The target is a DUF177 domain-containing protein from Rubrobacter.

Target sequence: MRHMIQLRRPEAALGEPQEERVELEIGDFDLYGRHHEVRSATAEVSVTRLAQGVYLDLTVLCEIRTLCDRTLEPTVFEARFGDSEYVSRPNDPELYIRDWELDLQEYAERILPTEIPMQVFAPGTEPVGRDRDEDEIDPRWRGLRDIAAGF

Starting binder sequence: GLRQMLVEIVQLVNEASNLMEPDKQREFLDRFKEVRGVLMSIKSKGEKEKLRIKAEATIEVLKSFLADAEEAARKAQ

Predicted starting complex, target first:
Amino acid sequence: MRHMIQLRRPEAALGEPQEERVELEIGDFDLYGRHHEVRSATAEVSVTRLAQGVYLDLTVLCEIRTLCDRTLEPTVFEARFGDSEYVSRPNDPELYIRDWELDLQEYAERILPTEIPMQVFAPGTEPVGRDRDEDEIDPRWRGLRDIAAGF
Amino acid sequence: GLRQMLVEIVQLVNEASNLMEPDKQREFLDRFKEVRGVLMSIKSKGEKEKLRIKAEATIEVLKSFLADAEEAARKAQ
Repeated sequence: MRHMIQLRRPEAALGEPQEERVELEIGDFDLYGRHHEVRSATAEVSVTRLAQGVYLDLTVLCEIRTLCDRTLEPTVFEARFGDSEYVSRPNDPELYIRDWELDLQEYAERILPTEIPMQVFAPGTEPVGRDRDEDEIDPRWRGLRDIAAGF
Repeated sequence: GLRQMLVEIVQLVNEASNLMEPDKQREFLDRFKEVRGVLMSIKSKGEKEKLRIKAEATIEVLKSFLADAEEAARKAQ
């Protein structure tokens, strides 16, 4: 079931925050060669009515269980992400807002993978960096490095 | 927008790496970690136009890796 948050509630008084706490069901997923179990996902949403729009304060906290990349031991971590924004238009694709409704499920599902670290290590197990021969690198990676240097 | 580009990057990395042999997958992900570090550094500095340009280039390169991985997987059948 989609969880939609109405940002322009008719009962909202100017300046009064309307708060909602939502438990989301986010499915497990595979990313970066390991499995992630989403043990919990909680969203806290505060919407404050203003003269020309709303102030949105959104926080999602997910508890993730996965395996340490070095030891393969279970590791649990928290992914916290969110936005604090003045929303003055009925649509904002960056926030998944359509017609003053925030699609909270889509927000959380789309953003969570970007907050997952590419490598997960148990404390004290982080790898030592190593040099690589530049001649062994696929040239497409070198091309990306050159583009970054030009900016 | 920019957020959608970052979401697409993660999706492409996952799709391409999942089609690779384990040793190649490890090397691919290790190399991408460096690119992601650059993107996150640019993002944290608030340089949105620089991030957009780099993200677009990264997407194109990742699509090339995905195409190669898809072809390799097809030939292994």

Every structure described here, and every gain, loss or tie, is a computational estimate rather than a measurement.

The first design made the swap Gln4Met in the binder's first helix. The starting sequence had no reliable docking position, so Gln4 had no assignable partners. The variant was predicted to keep about the same affinity, and the parent sequence stayed as it was. Its position was just as uncertain, which left nothing to interpret.

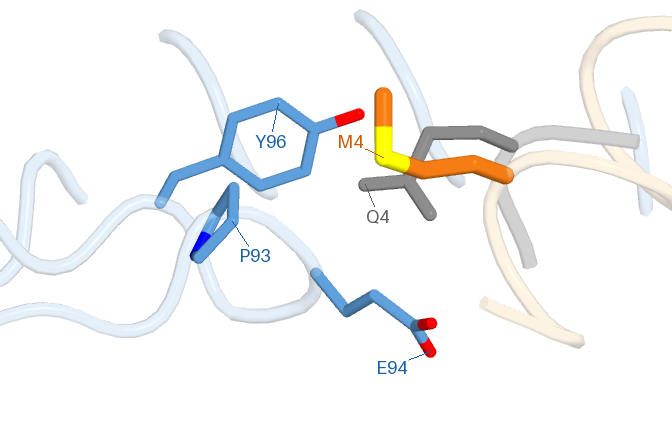
Gln4Met near the target's Pro93, Glu94 and Tyr96, with the old side chain in gray, the new one in orange and target residues in blue. These views use one predicted model apiece and draw its polar contacts as dashes; a bond that most other predictions lack is treated as absent in the text.

Val10Phe + Ala57Arg put larger side chains into the binder's first and third helices, again with no dependable contacts to start from. With both swaps, the complex was predicted to be less stable, and they were dropped. The binder still could not be placed, so neither swap could be singled out.

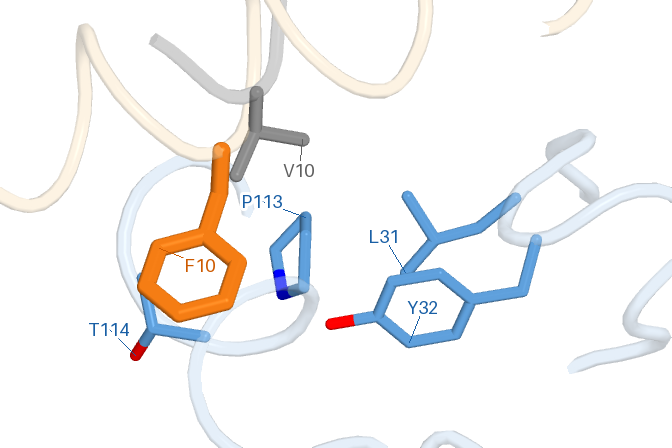
Val10Phe with the target's Leu31, Tyr32, Pro113 and Thr114.

Phe28Met changed a residue in the binder's second helix whose partners were likewise unknown. It appeared beneficial to predicted binding, and this design became the parent sequence. The binder now settled into a defined position, with Met28 against the target's Trp141. Flexible, nonpolar methionine can mold itself to an indole ring, but with no earlier geometry to compare, the reason for the gain remained unclear.

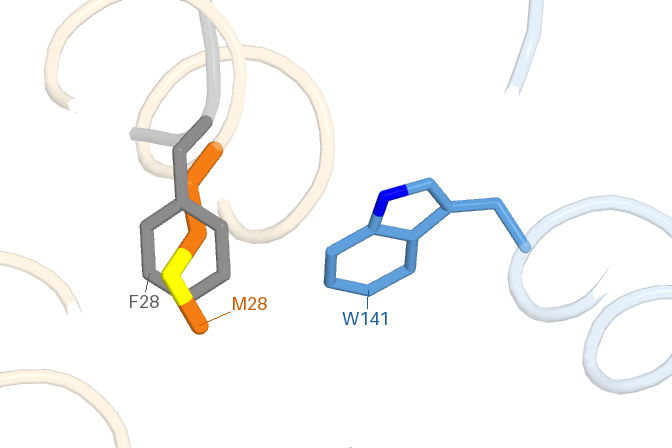
Phe28Met beside the target's Trp141.

Arg36His, also in the second helix, replaced an arginine that hydrogen-bonded to the backbone of the target's Thr114 and lay against its Met118. The variant was predicted to perform worse than the parent sequence and was set aside. His36 kept both contacts, but the binder shifted. Its first helix gained contacts with the target's Glu94 and Tyr32, while its Asn14, Arg31 and Lys33 lost theirs with the target's Asp30, Ile137 and Gln119, respectively. Perhaps the shorter histidine could reach the same backbone only by pulling the binder out of register.

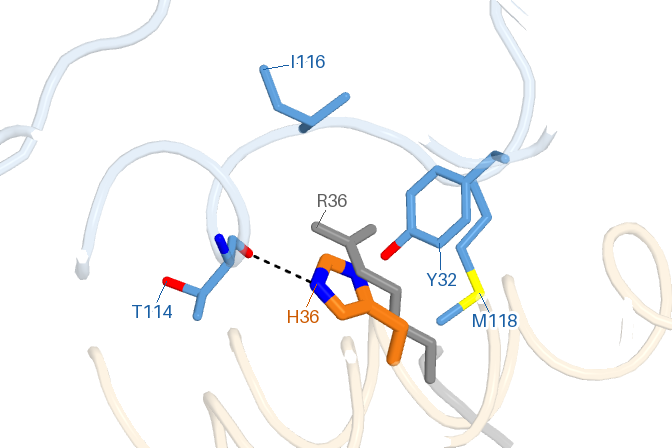
Arg36His among the target's Tyr32, Thr114, Ile116 and Met118.

Lys54Phe lay in the binder's third helix, where the lysine touched the target's Ile147 and hydrogen-bonded to the backbone of Leu144, Arg145 and Ile147. The variant was predicted to gain a great deal of affinity and became the parent sequence. Phe54 nestled among the target's Leu144, Ile147, Ala148 and Phe151. Elsewhere, the binder's Ile42 reached Phe151, its Phe32 met the target's Tyr32, and its Gln4 bonded to the backbone of Pro93, although Ala57 and Thr58 lost their contacts. Burying a ring in this nonpolar patch was probably worth more than hydrogen bonds from a charged group that is costly to strip of water.

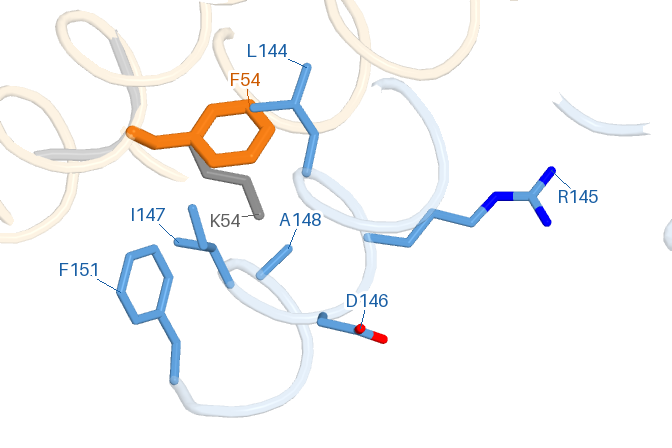
Lys54Phe with the target's Leu144 through Ala148 and Phe151.

Next came Gln4Met + Lys50Glu. The binder's Gln4 now hydrogen-bonded to the target's Tyr96 and the backbone of Pro93, while Lys50, in the third helix, rested on the target's Phe151. The complex was predicted to be far less stable, and the pair was discarded. The binder no longer docked in any trustworthy way. Methionine cannot make glutamine's side-chain hydrogen bonds, and glutamate reverses lysine's charge, but this design alone could not separate the two effects.

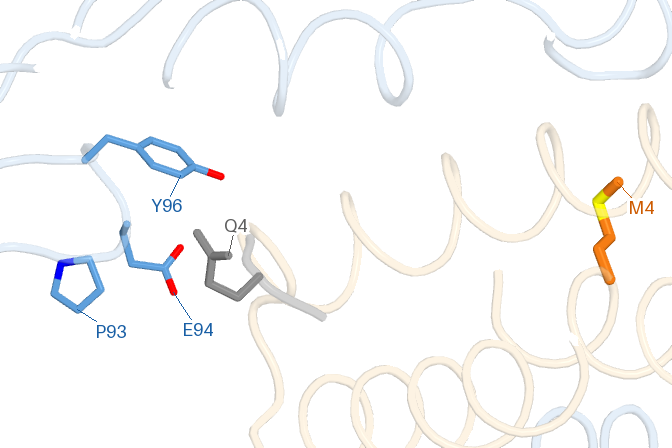
Gln4Met, with the variant laid onto the earlier design's pose, near the target's Pro93, Glu94 and Tyr96.

Val10Tyr + Phe65Glu altered two nonpolar contacts. The binder's Val10 sat among the target's Leu31, Pro113 and Thr114, and its Phe65, in the third helix, lay against Asp138, Arg140 and Trp141. Together the swaps appeared severely detrimental to predicted binding and were not kept. Tyr10 touched the target's Tyr32 and Thr114 but no longer Leu31 or Pro113. Glu65 formed a salt bridge with Arg140 and a hydrogen bond to Trp141, yet came close to the like-charged Asp138. Tyrosine may have been too large for the valine's niche, and the new polar bonds may not have repaid the repulsion and the lost ring. Either could have dominated.

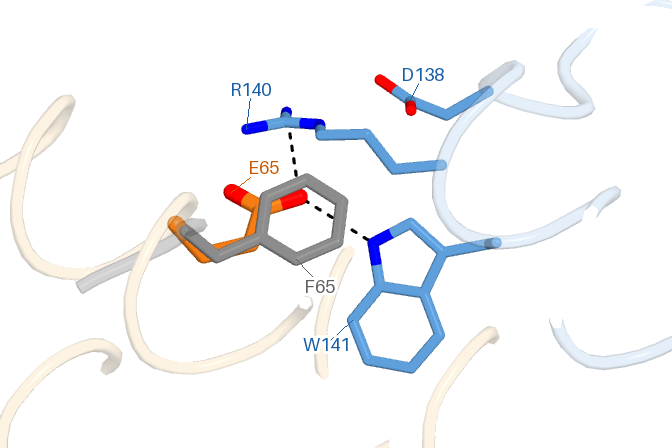
Phe65Glu with the target's Asp138, Arg140 and Trp141.

In Asp30Arg + Phe54Asn, the binder's second-helix aspartate had been salt-bridged to the target's Arg132, and its phenylalanine had filled the patch from Leu144 to Phe151. The variant was predicted to perform worse, so the parent sequence stood. Arg30 now faced a like charge in Arg132. Asn54 kept touching Ile147 and Ala148 and bonded to the latter's backbone, but let go of Leu144 and Phe151, and the binder's Ile42 and Ile53 also lost Phe151. Repulsion and a thinner hydrophobic cluster were both plausible causes.

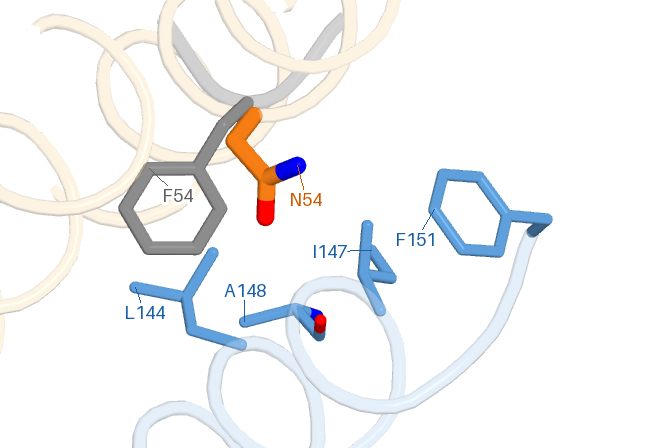
Phe54Asn with the target's Leu144, Ile147, Ala148 and Phe151.

Lys50Glu was then made alone, replacing the binder lysine that leaned on the target's Phe151. The variant was predicted to lose much of its affinity and was rejected. Glu50 still touched Phe151, while the binder's Phe54 lost the target's Ile147 and its Leu29 lost Met118. Those changes seemed modest for so large a drop. Charge was a possible cause, since Phe151 ends the modelled chain, and a glutamate would suit neither its ring face nor a terminal carboxylate. This swap could by itself have accounted for the earlier drop with Gln4Met.

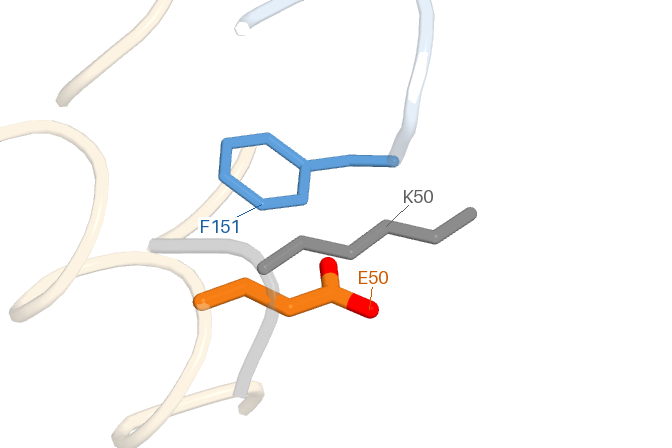
Lys50Glu beside the target's Phe151.

Val38Glu + Lys50Arg changed the same lysine over the target's Phe151, along with a second-helix valine that only grazed the target's Ala148. The complex was predicted to be about as stable as before, and the parent sequence was retained. Arg50 stayed on Phe151 and Glu38 made fuller contact with Ala148, while the binder's Arg3 and Gln4 lost hydrogen bonds to the target's Glu94 and Pro93. The result fitted a preference for a long, positive side chain at position 50, though the swaps could have offset each other.

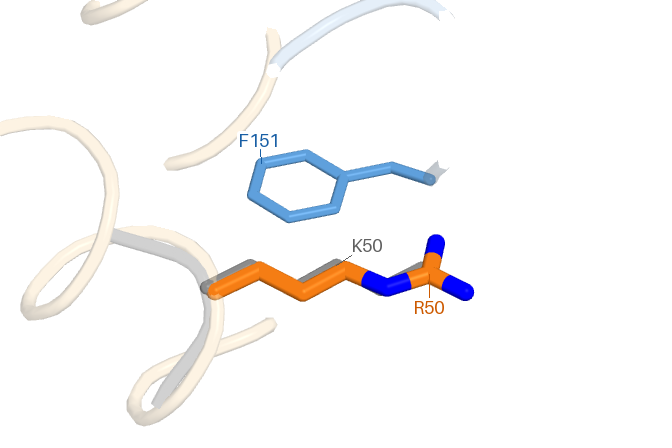
Lys50Arg beside the target's Phe151.

Phe65Leu trimmed the binder ring that spanned the target's Asp138, Arg140 and Trp141. It appeared detrimental to predicted binding and was left behind. Leu65 kept Arg140 and Trp141 but fell short of Asp138, and the distant hydrogen bonds from the binder's Arg3 and Gln4 to Glu94 and Pro93 were again missing. Hydrophobicity alone seemed insufficient here, perhaps because a flat ring lies better against arginine and tryptophan than a branched chain does.

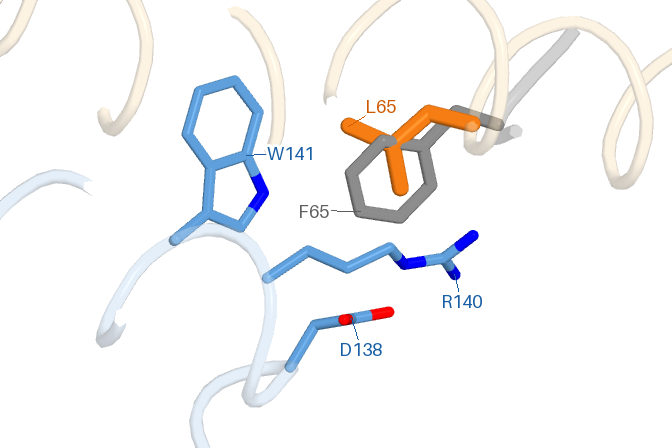
Phe65Leu with the target's Asp138, Arg140 and Trp141.

Phe65Trp offered the same three target residues a larger ring. The variant was predicted to perform worse than the parent sequence, which kept its phenylalanine. Trp65 touched all three, but the binder's Met28 lost contact with the target's Trp141. The bulkier indole may have disturbed the packing around that residue. Taken with the leucine, this suggested that both shape and size mattered at position 65.

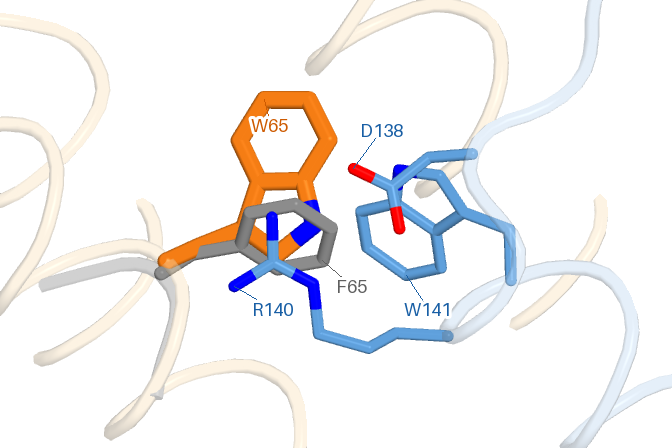
Phe65Trp with the target's Asp138, Arg140 and Trp141.

Val61Ile added one carbon to a third-helix residue that rested against the target's Arg140 and Leu144. The variant was predicted to lose affinity and was not carried forward. Ile61 had the same partners. Elsewhere, the binder's Arg31 came near the target's like-charged Arg132, and its Gln4 lost the bond to Pro93. A snug site may have passed the extra bulk along as a small displacement, but the local contacts gave no clear explanation.

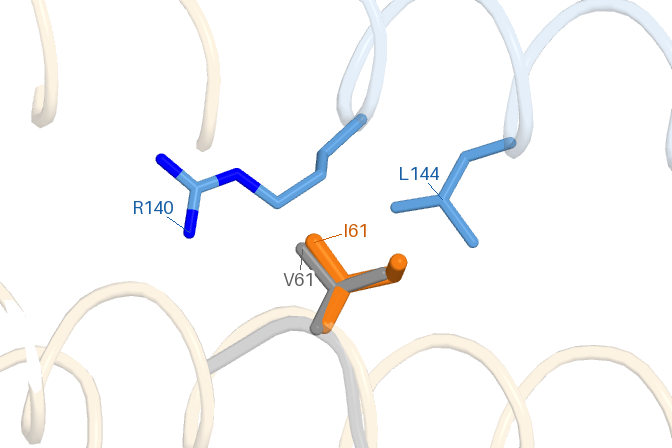
Val61Ile with the target's Arg140 and Leu144.

Leu2Pro + Arg31Tyr came next. The binder's Leu2, at the start of the first helix, just brushed the target's Glu94. Its Arg31, in the second helix, lay against the target's Ile137 and Trp141, close to the positive Arg145. With both swaps, the complex was predicted to be more stable, and this became the parent sequence. Pro2 remained marginal to the interface. Tyr31 kept Ile137 and Trp141 and added Arg132, while the binder's Glu34 and Val38 closed onto the target's Arg145 and Ala148. A neutral ring between arginines plausibly relieved repulsion while preserving packing. However, proline is well suited to a helix start, and neither swap was tried alone.

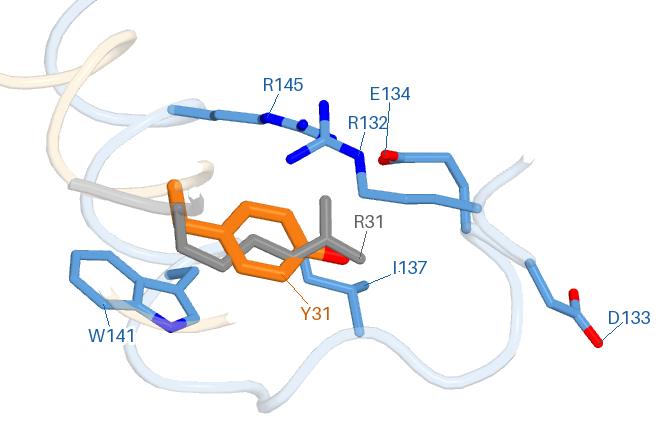
Arg31Tyr among the target's Arg132, Asp133, Glu134, Ile137, Trp141 and Arg145.

Lys50Glu was revisited in this new parent sequence, where the lysine still lay on the target's Phe151. It appeared strongly detrimental to predicted binding and was discarded. This time the binder could not be placed with any certainty. The repeated drop supported the idea that a negative charge was unwelcome there.

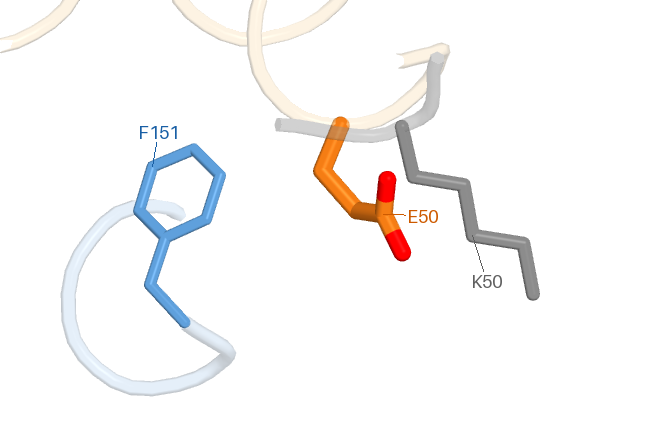
Lys50Glu near the target's Phe151.

Met28Phe restored the binder's original residue where methionine had been touching the target's Trp141. The variant was predicted to perform on par with the parent sequence, so methionine stayed. Phe28 also lay against Trp141. The binder's Val13 and Val61 gained contacts with the target's Tyr32 and Trp141, and its Asp30 formed a salt bridge with Arg132. Methionine's early advantage evidently depended on context, and once the rest of the interface was established, either nonpolar residue seemed to serve.

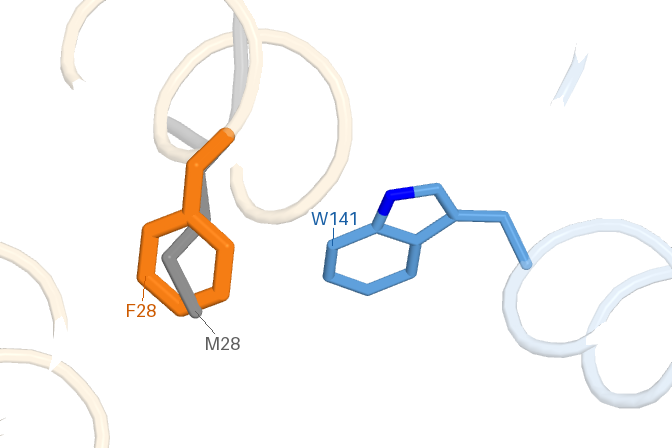
Met28Phe beside the target's Trp141.

Phe54Tyr added a hydroxyl to the binder ring seated among the target's Leu144, Ile147, Ala148 and Phe151. The variant was predicted to keep roughly the same affinity, and the parent sequence was unchanged. Tyr54 held all of those contacts except Ala148, and its hydroxyl found no hydrogen-bond partner on the target. The aromatic ring was probably what counted.

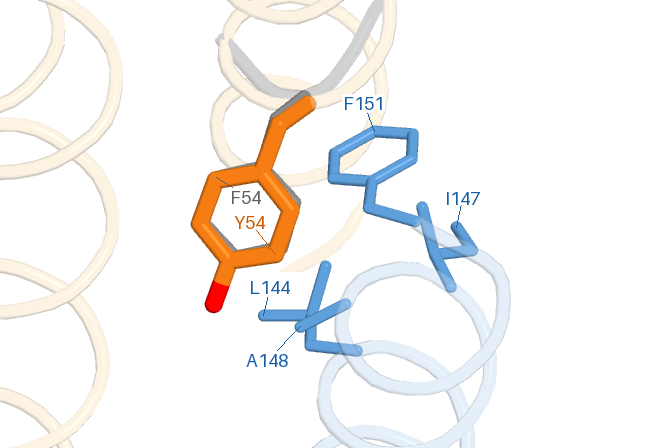
Phe54Tyr with the target's Leu144, Ile147, Ala148 and Phe151.

The best design overall therefore carried Leu2Pro + Phe28Met + Arg31Tyr + Lys54Phe. It was predicted to bind far better than the starting sequence, and its interface was modelled with confidence.

Final binder sequence: GPRQMLVEIVQLVNEASNLMEPDKQREMLDYFKEVRGVLMSIKSKGEKEKLRIFAEATIEVLKSFLADAEEAARKAQ

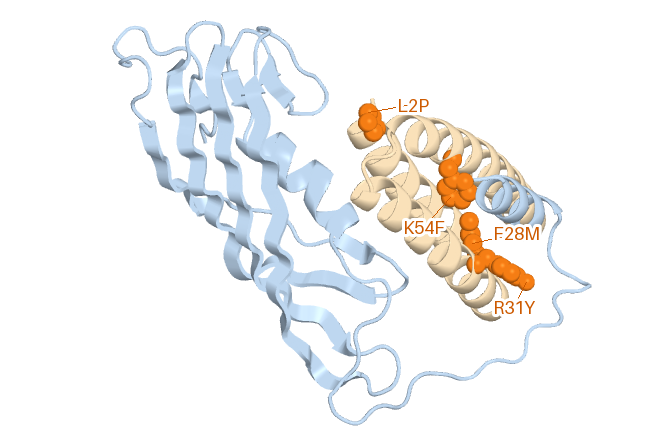
The whole final complex, with the target in pale blue, the binder in pale orange and the side chains that differ from the start as orange spheres.

The predictions favored, above all, well-fitted nonpolar cover for the target's helix from Arg140 to Ala148 and for the nearby Phe151. That meant phenylalanine or tyrosine at binder position 54, valine rather than isoleucine at 61, and phenylalanine rather than leucine or tryptophan at 65. Around the target's Trp141, methionine or phenylalanine served at 28, and tyrosine was the likely preference at 31. Position 50 favored lysine, with arginine apparently tolerated, and position 36 favored arginine over histidine.

Other contacts in the final model were tested only in combination or not at all. The binder's Val10 sat among the target's Leu31, Pro113 and Thr114, and its Leu29 and Phe32 covered the target's Tyr32 and Met118. Its Gln4 hydrogen-bonded to Pro93, Glu94 and Tyr96, while its Arg3, Glu34 and Asp68 formed salt bridges with the target's Asp83, Arg145 and Arg140, respectively.

The clearest thing to avoid was glutamate at binder position 50. The predictions also leaned against extra bulk at 10, polar residues in place of the rings at 54 and 65, and positive charges facing the target's Arg132 and Arg145, although much of that evidence came from paired swaps.